Researcher: The target is an SRPBCC family protein from Chloroflexota, possibly just one domain of it, and the binder is a 66-residue minibinder.

Target: MPRLSLTSLIPGAPKEVFQYVTKFPVSGNPALAILEDTYGKVIESTGNIYIFHDKQHDYITWECQFDAPHKRTMKALNSSWSDRTDTFIKAGANTLWTIDWQSKATGLAVYTQWMAFHIKVKREAYRNIIDPVVSHFRDTNK

Starting binder: MLTKKEVKKDVKEFKKEHPKISKQLVKIIKKDKKTKDELIKEAAKMGPEFVKEFLEYLEKILKAED

In silico complex, binder last:
Amino acid sequence: MPRLSLTSLIPGAPKEVFQYVTKFPVSGNPALAILEDTYGKVIESTGNIYIFHDKQHDYITWECQFDAPHKRTMKALNSSWSDRTDTFIKAGANTLWTIDWQSKATGLAVYTQWMAFHIKVKREAYRNIIDPVVSHFRDTNK
Amino acid sequence: MLTKKEVKKDVKEFKKEHPKISKQLVKIIKKDKKTKDELIKEAAKMGPEFVKEFLEYLEKILKAED
């Protein structure tokens, strides 16, 4: 099964990094407008589990579980899109943030998915997800 | 889009991290045009920019056998 795991050290506590990354509060109830702006239309919620139609590709349905401040799991329910898990582990004053993608690819798609993870997904994750978060927390510590 | 230098670095890392997958890719590319074409068709599902990068990646893997 193709997988990609990226680990980064973020200069911030897990509570702050989790909230910034996921837009889900560690305490209190989430604001619906913030979640929908981040993830897409909320179809259903039960406790810390939310069902979204993806903001950009509304044919993708996500089941997200928010175990604040340590973990977010995103499962693609009705598509072949990869599942994603974010973990936030305390490392002194910092957070060790791991993003893990698990592919559902079979057959020849296994080979293309391995290369896609290594070439496209890794590059785009650093550019669009990780580097912005690192920069935010470095700038905030000034 | 990856630069030529970035592709070379990525190929080296991929071969080190996933030697069995890299070896199977070489076998698929060399052995059977129909299977190679199906592999490229799977890559095309990820978008036209990825197909271009994927083909450049395959070319470098094949040349590394020299």

Where is the site?

Modeller: Mainly on a helical stretch of the target, from Leu108 to Arg123, with loop residues Ser80 and Trp81 nearby. Residues numbered 80 or higher are the target's; lower numbers, and all substitutions, are the binder's. Every structure and outcome here is computed, not measured.

Researcher: Rate methionine 46 to phenylalanine, with tyrosine 57 to phenylalanine, as positive, negative or null for affinity.

Modeller: Positive, by prediction, so this mutant becomes the baseline. In helix 3, Phe46 keeps methionine's contacts with Gln113 and Ala116 but leaves Thr112. In helix 4, Phe57 lies against Met115 and Ile119, as tyrosine does. A stiffer side chain at 46 and no hydroxyl at 57 may suit this greasy surface, though their effects cannot be separated.

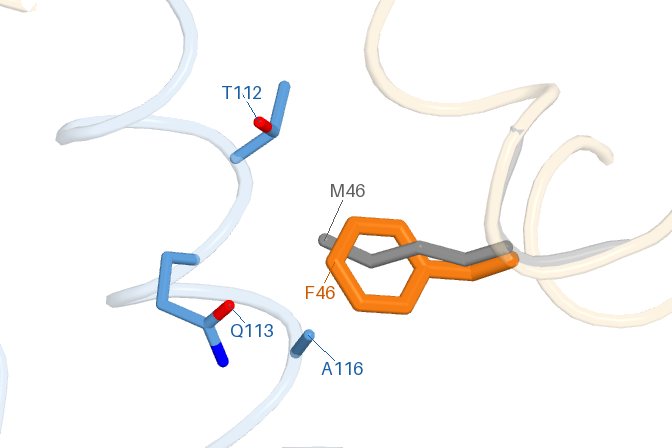
Methionine 46 to phenylalanine near Thr112, Gln113 and Ala116, with the old side chain gray, the new one orange and target residues blue. In every panel, a dashed line is a polar contact in that particular model; the text goes by what most predictions agree on, which may be fewer bonds.

Researcher: Can I order aspartate 10 to glycine plus phenylalanine 50 to proline without worrying about losing binding?

Modeller: No, predicted binding drops sharply, and the mutant cannot be placed reliably. In the baseline, Asp10 in helix 1 has a backbone hydrogen bond with His118, while Phe50 in helix 4 covers Met115, Ala116, Ile119 and Lys120. Glycine and proline both tend to weaken helices, and the ring's packing is also sacrificed.

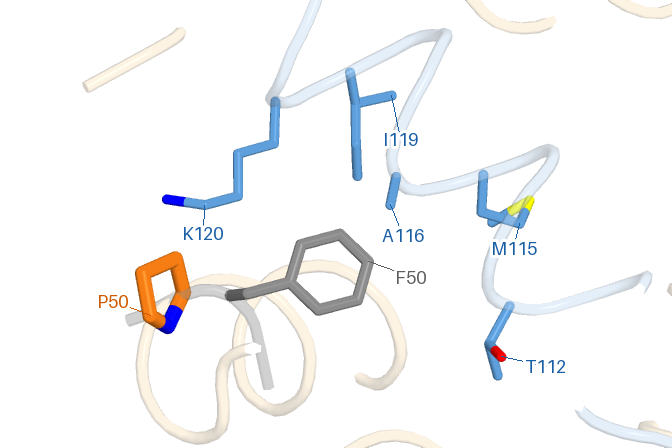
Phenylalanine 50 to proline, laid onto the earlier pose, with Thr112, Met115, Ala116, Ile119 and Lys120.

Researcher: So if I introduce aspartate 10 to histidine, proline 19 to lysine, isoleucine 28 to phenylalanine and glutamate 53 to leucine, does binding go down?

Modeller: Yes, it is predicted to drop. His10 loses the bond with His118, and Leu53 trades a salt bridge to Arg123 for packing on Ile119. In helix 2, Phe28 keeps Tyr111 but loses Leu108, and neither residue at 19 holds the target. The lost polar links are plausible causes.

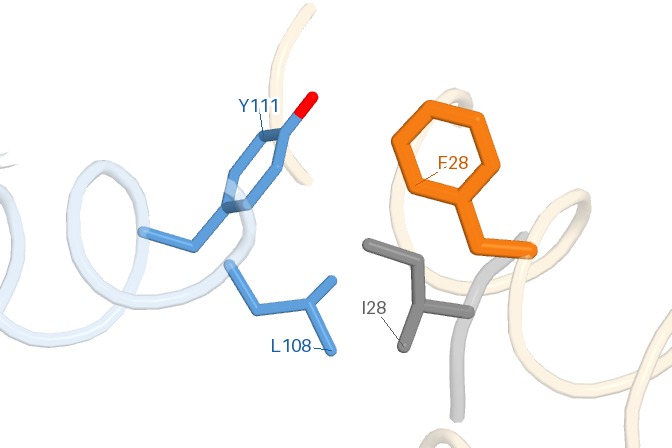
Isoleucine 28 to phenylalanine beside Leu108 and Tyr111.

Researcher: Would you expect threonine 35 to asparagine to destabilise the complex?

Modeller: No, the complex is predicted to be stabilised, and this becomes the baseline. Thr35, in helix 3, only grazes Leu108, whereas asparagine rests against it. Leu39 also gains a backbone hydrogen bond with Thr112, and Phe57 reaches His118. Asparagine is no obvious partner for leucine, so the benefit may come from how the helix settles.

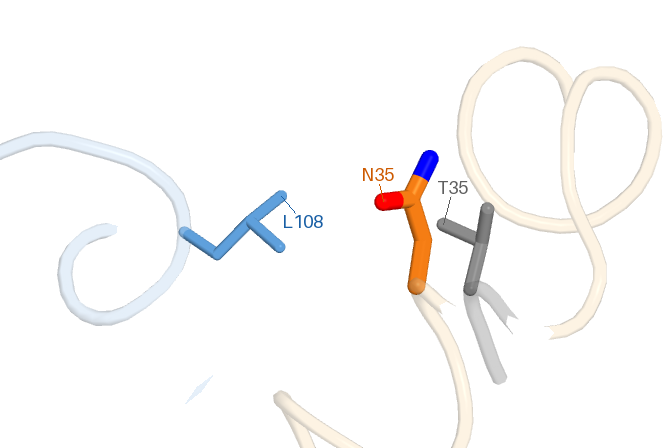
Threonine 35 to asparagine beside Leu108.

Researcher: Would the mutant with leucine 39 to phenylalanine and phenylalanine 57 to aspartate bind less well than the baseline?

Modeller: Yes, far less well in the prediction, with no trustworthy pose. Aspartate would put a charge where Phe57 meets Met115, His118 and Ile119, a largely nonpolar patch. A ring at 39 might also crowd the space by Leu108 and Thr112.

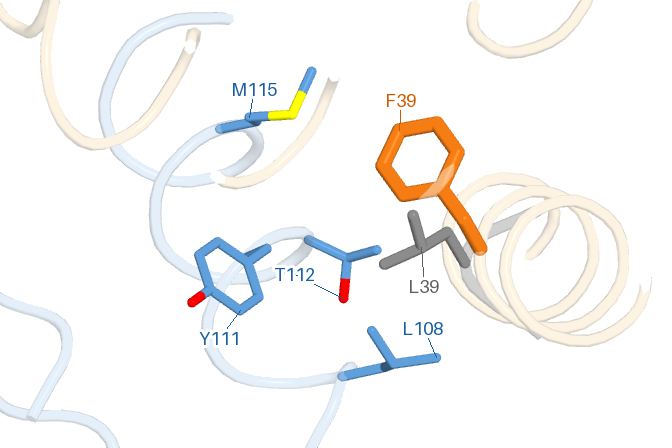
Leucine 39 to phenylalanine with Leu108, Tyr111, Thr112 and Met115.

Researcher: What happens to affinity with aspartate 10 to tyrosine, phenylalanine 50 to histidine, phenylalanine 54 to arginine and phenylalanine 57 to leucine?

Modeller: Predicted affinity falls steeply, and no dependable placement emerges. All three helix 4 phenylalanines touch Met115 in the baseline, with Phe54 also on Thr112. Making that face polar and charged probably spoils the packing, though replacing Asp10 could contribute.

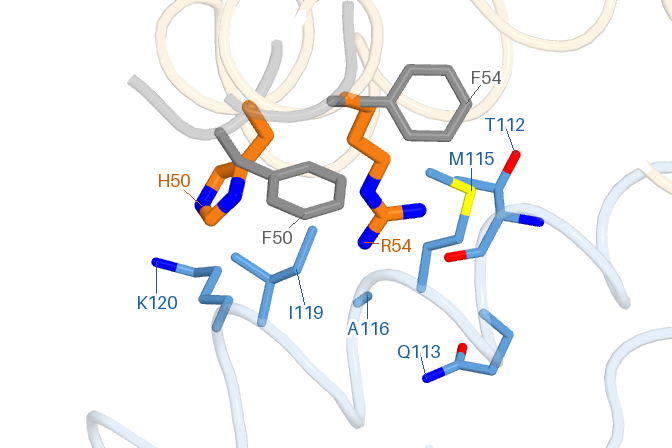
Phenylalanine 50 to histidine and phenylalanine 54 to arginine, laid onto the earlier pose, with Thr112, Met115 and Ile119 among the target residues.

Researcher: How does glutamate 42 to alanine rate for affinity?

Modeller: Null, most likely: the prediction hardly moves, and the baseline stays. Alanine in helix 3 touches Ala109 and Thr112 just as glutamate does, suggesting that the carboxylate adds little here.

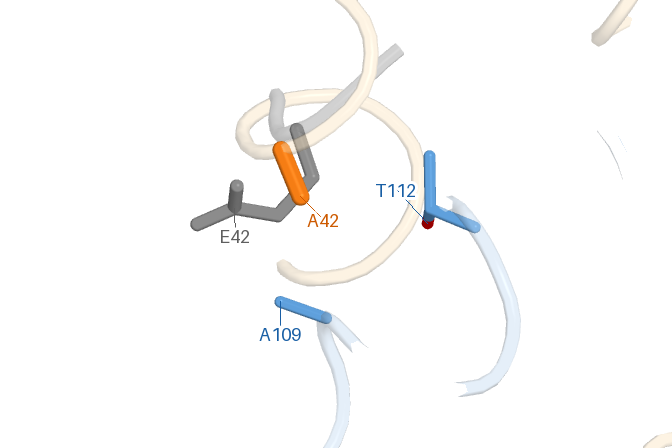
Glutamate 42 to alanine beside Ala109 and Thr112.

Researcher: Can I order phenylalanine 14 to tyrosine and expect to keep binding?

Modeller: No, predicted binding drops a long way. Either ring, from helix 1, sits against Trp114, Met115 and His118. Elsewhere, though, the Leu39 bond with Thr112, the Phe50 contact with Ile119 and the Glu53 bridge to Arg123 disappear, while Glu6 picks up Arg123. The added hydroxyl may fit poorly in this snug spot and shift the binder.

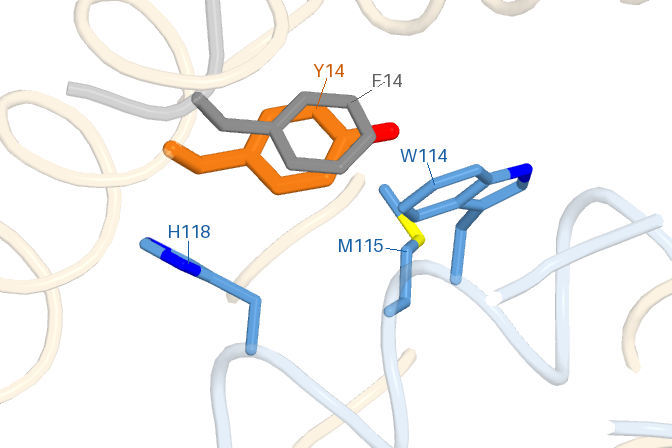
Phenylalanine 14 to tyrosine with Trp114, Met115 and His118.

Researcher: If I introduce glutamate 17 to glutamine and glutamate 53 to lysine, does binding go down?

Modeller: Yes, in the model it drops. Gln17 turns a glancing contact with His118 into a hydrogen bond, but Lys53, still on Ile119, loses the bridge to Arg123. Asp10 takes over that arginine, while Phe50 and Phe57 lose Ile119. A positive charge near Arg123 may be unsettling helix 4.

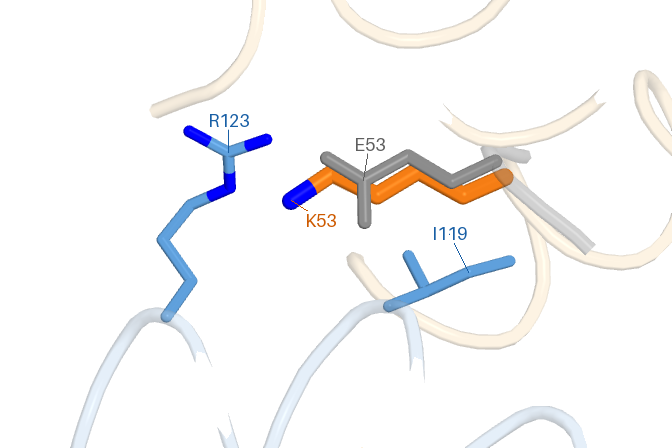
Glutamate 53 to lysine beside Ile119 and Arg123.

Researcher: Would you expect glutamine 24 to glutamate, glutamate 38 to lysine, leucine 39 to isoleucine and lysine 60 to glutamate to destabilise the complex?

Modeller: No, the computed complex is more stable, and all four carry forward. Glu24 in helix 2 adds a hydrogen bond to its packing on Tyr111, and a carboxylate is a good acceptor for a tyrosine hydroxyl. Lys38 stays on Leu108, Ile39 leaves Leu108 but keeps the Thr112 bond, and position 60 has no lasting target contact either way. The new bond may help, but it is not tested alone.

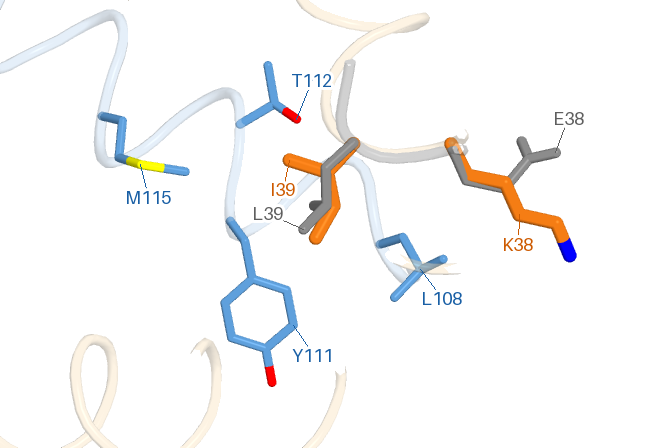
Leucine 39 to isoleucine and glutamate 38 to lysine with Leu108, Tyr111, Thr112 and Met115.

Researcher: Would leucine 25 to alanine, isoleucine 28 to leucine and glutamate 42 to alanine together bind less well than the baseline?

Modeller: No, they are predicted to bind better, making this the baseline. Ala25 gives up Met115, but it and Leu28 still touch Tyr111. Ala42 keeps Ala109 and Thr112, and Lys45 gains a hydrogen bond to the Ser80 backbone. Since Ala42 alone is neutral in the earlier baseline, the helix 2 substitutions or the combination may allow a closer fit.

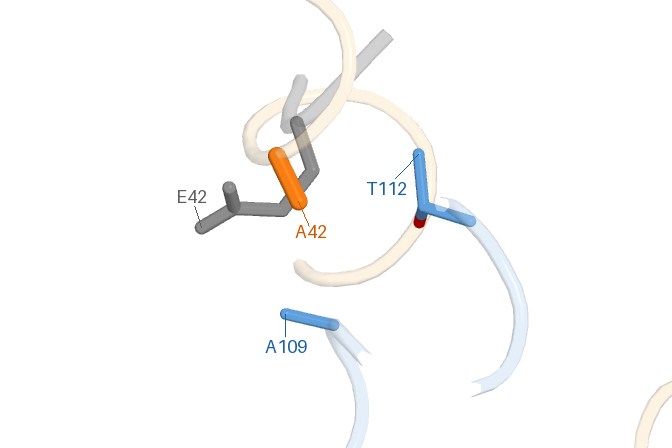
Glutamate 42 to alanine with Ala109 and Thr112.

Researcher: What does leucine 2 to phenylalanine do to affinity?

Modeller: It leaves predicted affinity about the same, so leucine stays. Leu2, in the N-terminal loop, leans on Arg123, while phenylalanine merely brushes it. This peripheral contact seems to matter little.

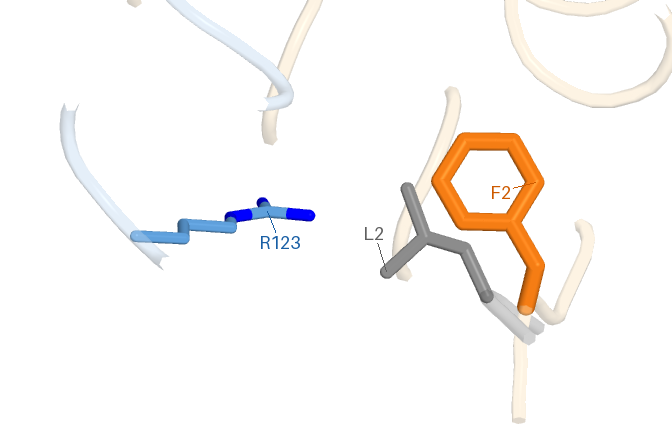
Leucine 2 to phenylalanine beside Arg123.

Researcher: Rate phenylalanine 14 to asparagine, glutamate 17 to threonine, histidine 18 to tyrosine and glutamate 24 to valine for affinity.

Modeller: Strongly negative, by prediction. Asn14 loses Trp114 and His118 and scarcely reaches Met115. Thr17 loses a salt bridge to Lys122, and Val24 cannot hydrogen-bond to Tyr111. Tyr18, in a loop, keeps Trp114 and adds His118, but that apparently cannot offset the lost ring and polar links.

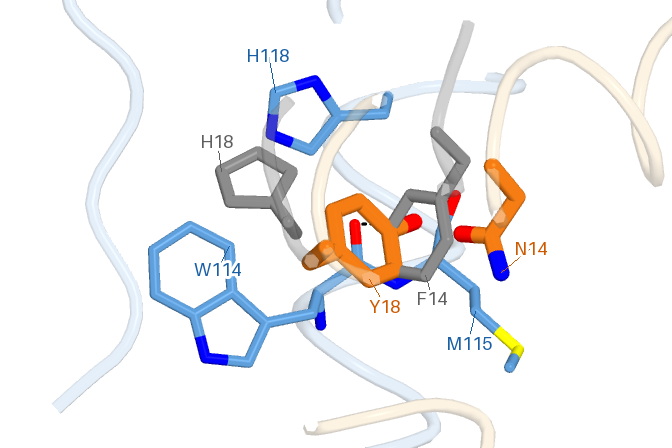
Histidine 18 to tyrosine and phenylalanine 14 to asparagine with Trp114, Met115 and His118.

Researcher: Is phenylalanine 14 to methionine safe to order without losing binding?

Modeller: No, binding is predicted to drop. Methionine keeps Trp114 and His118 but misses Met115, while Phe57 loses His118 and Ile61 loses Met115. Taken with the tyrosine result, this suggests the spot needs both phenylalanine's shape and its nonpolar character.

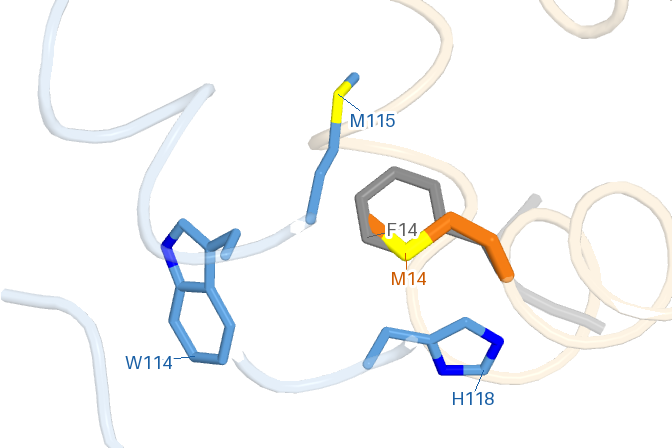
Phenylalanine 14 to methionine with Trp114, Met115 and His118.

Researcher: So if I introduce glutamate 13 to glutamine, glutamate 24 to tyrosine, asparagine 35 to valine and phenylalanine 57 to valine, does binding go down?

Modeller: Yes, the predicted drop is large. Tyr24 touches Tyr111 without the hydrogen bond, and the shorter Val57 keeps Met115 and Ile119 but loses His118. Val35 stays on Leu108, and Gln13 packs more fully against His118. The lost bond and ring are suspects, as is adding two valines, which favor helices poorly.

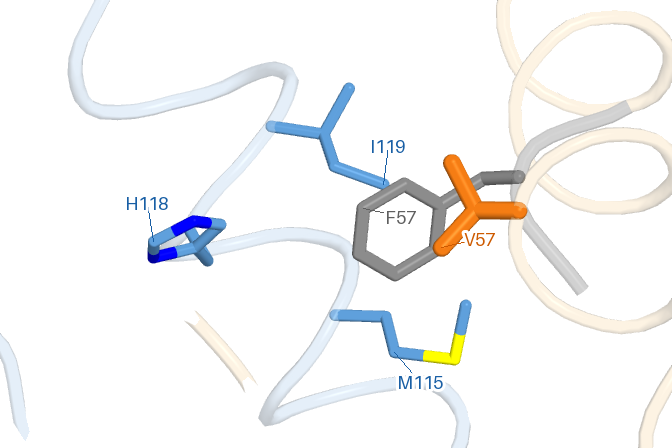
Phenylalanine 57 to valine with Met115, His118 and Ile119.

Researcher: Would you expect phenylalanine 14 to tyrosine, leucine 28 to methionine, phenylalanine 46 to isoleucine and leucine 58 to lysine to destabilise the complex?

Modeller: Yes, severely in the prediction, leaving no credible pose. Tyr14 is already costly alone in an earlier baseline. Lys58 adds a charge where leucine meets Met115, and the other two alter side chains resting on Tyr111 and on Ala116 and Lys120. Their separate effects are unknown.

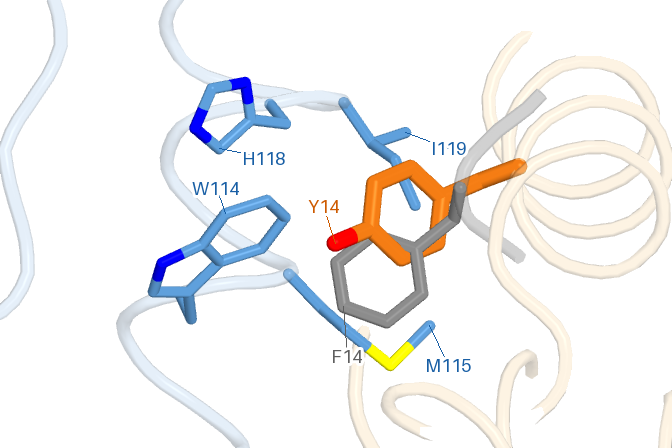
Phenylalanine 14 to tyrosine with Trp114, Met115, His118 and Ile119.

Researcher: Would alanine 43 to threonine with phenylalanine 50 to glutamine bind less well than the baseline?

Modeller: Yes, much less well, as modelled. Thr43 in helix 3 makes fuller contact with Thr112, but Gln50 leaves Ala116 and Ile119 and only skims Lys120. Losing that hydrophobic cover is the likelier cause, although threonine might also crowd the interface.

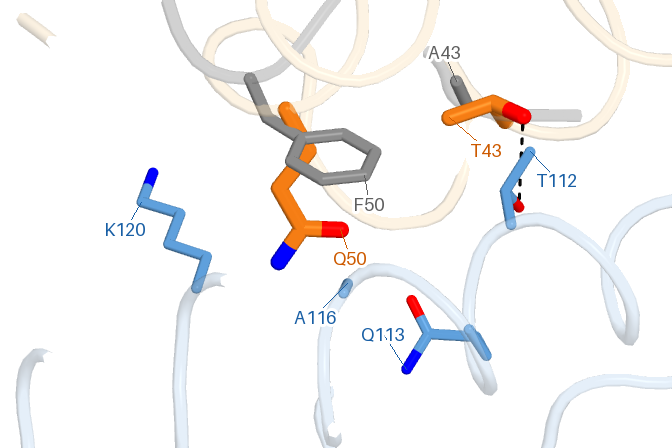
Phenylalanine 50 to glutamine and alanine 43 to threonine, with the old binder laid onto the new pose, near Thr112, Gln113, Ala116 and Lys120.

Researcher: Which design is best overall?

Modeller: The baseline carrying Glu24, Ala25, Leu28, Asn35, Lys38, Ile39, Ala42, Phe46, Phe57 and Glu60. It is predicted to bind far better than the start, with a confidently modelled interface.

Final binder: MLTKKEVKKDVKEFKKEHPKISKEAVKLIKKDKKNKDKIIKAAAKFGPEFVKEFLEFLEEILKAED

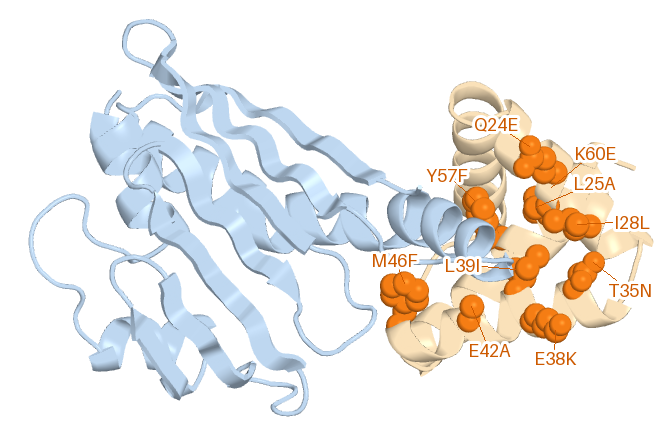
The whole final complex, with the target pale blue, the binder pale orange and side chains that differ from the start as orange spheres.

Researcher: What does this target want from a binder?

Modeller: The predictions favor nonpolar rings around its helix: Phe14 against Trp114, Met115 and His118, and phenylalanines at 46, 50, 54 and 57 across the surface from Thr112 to Lys120. The evidence is cleanest at 14, since the others change only in combinations.

Around that core, they favor aliphatic side chains at 25 and 28 against Tyr111, asparagine at 35 by Leu108, and acidic partners at the rim: Glu24 for Tyr111, Glu17 for Lys122, and Asp10 and Glu53 for Arg123. Positions 2 and 42 tolerate the substitutions tried.

They argue against tyrosine or methionine at 14, and against combinations that put proline, polar groups or charges on the nonpolar face of helix 4, or strip the binder's acids from beside Arg123.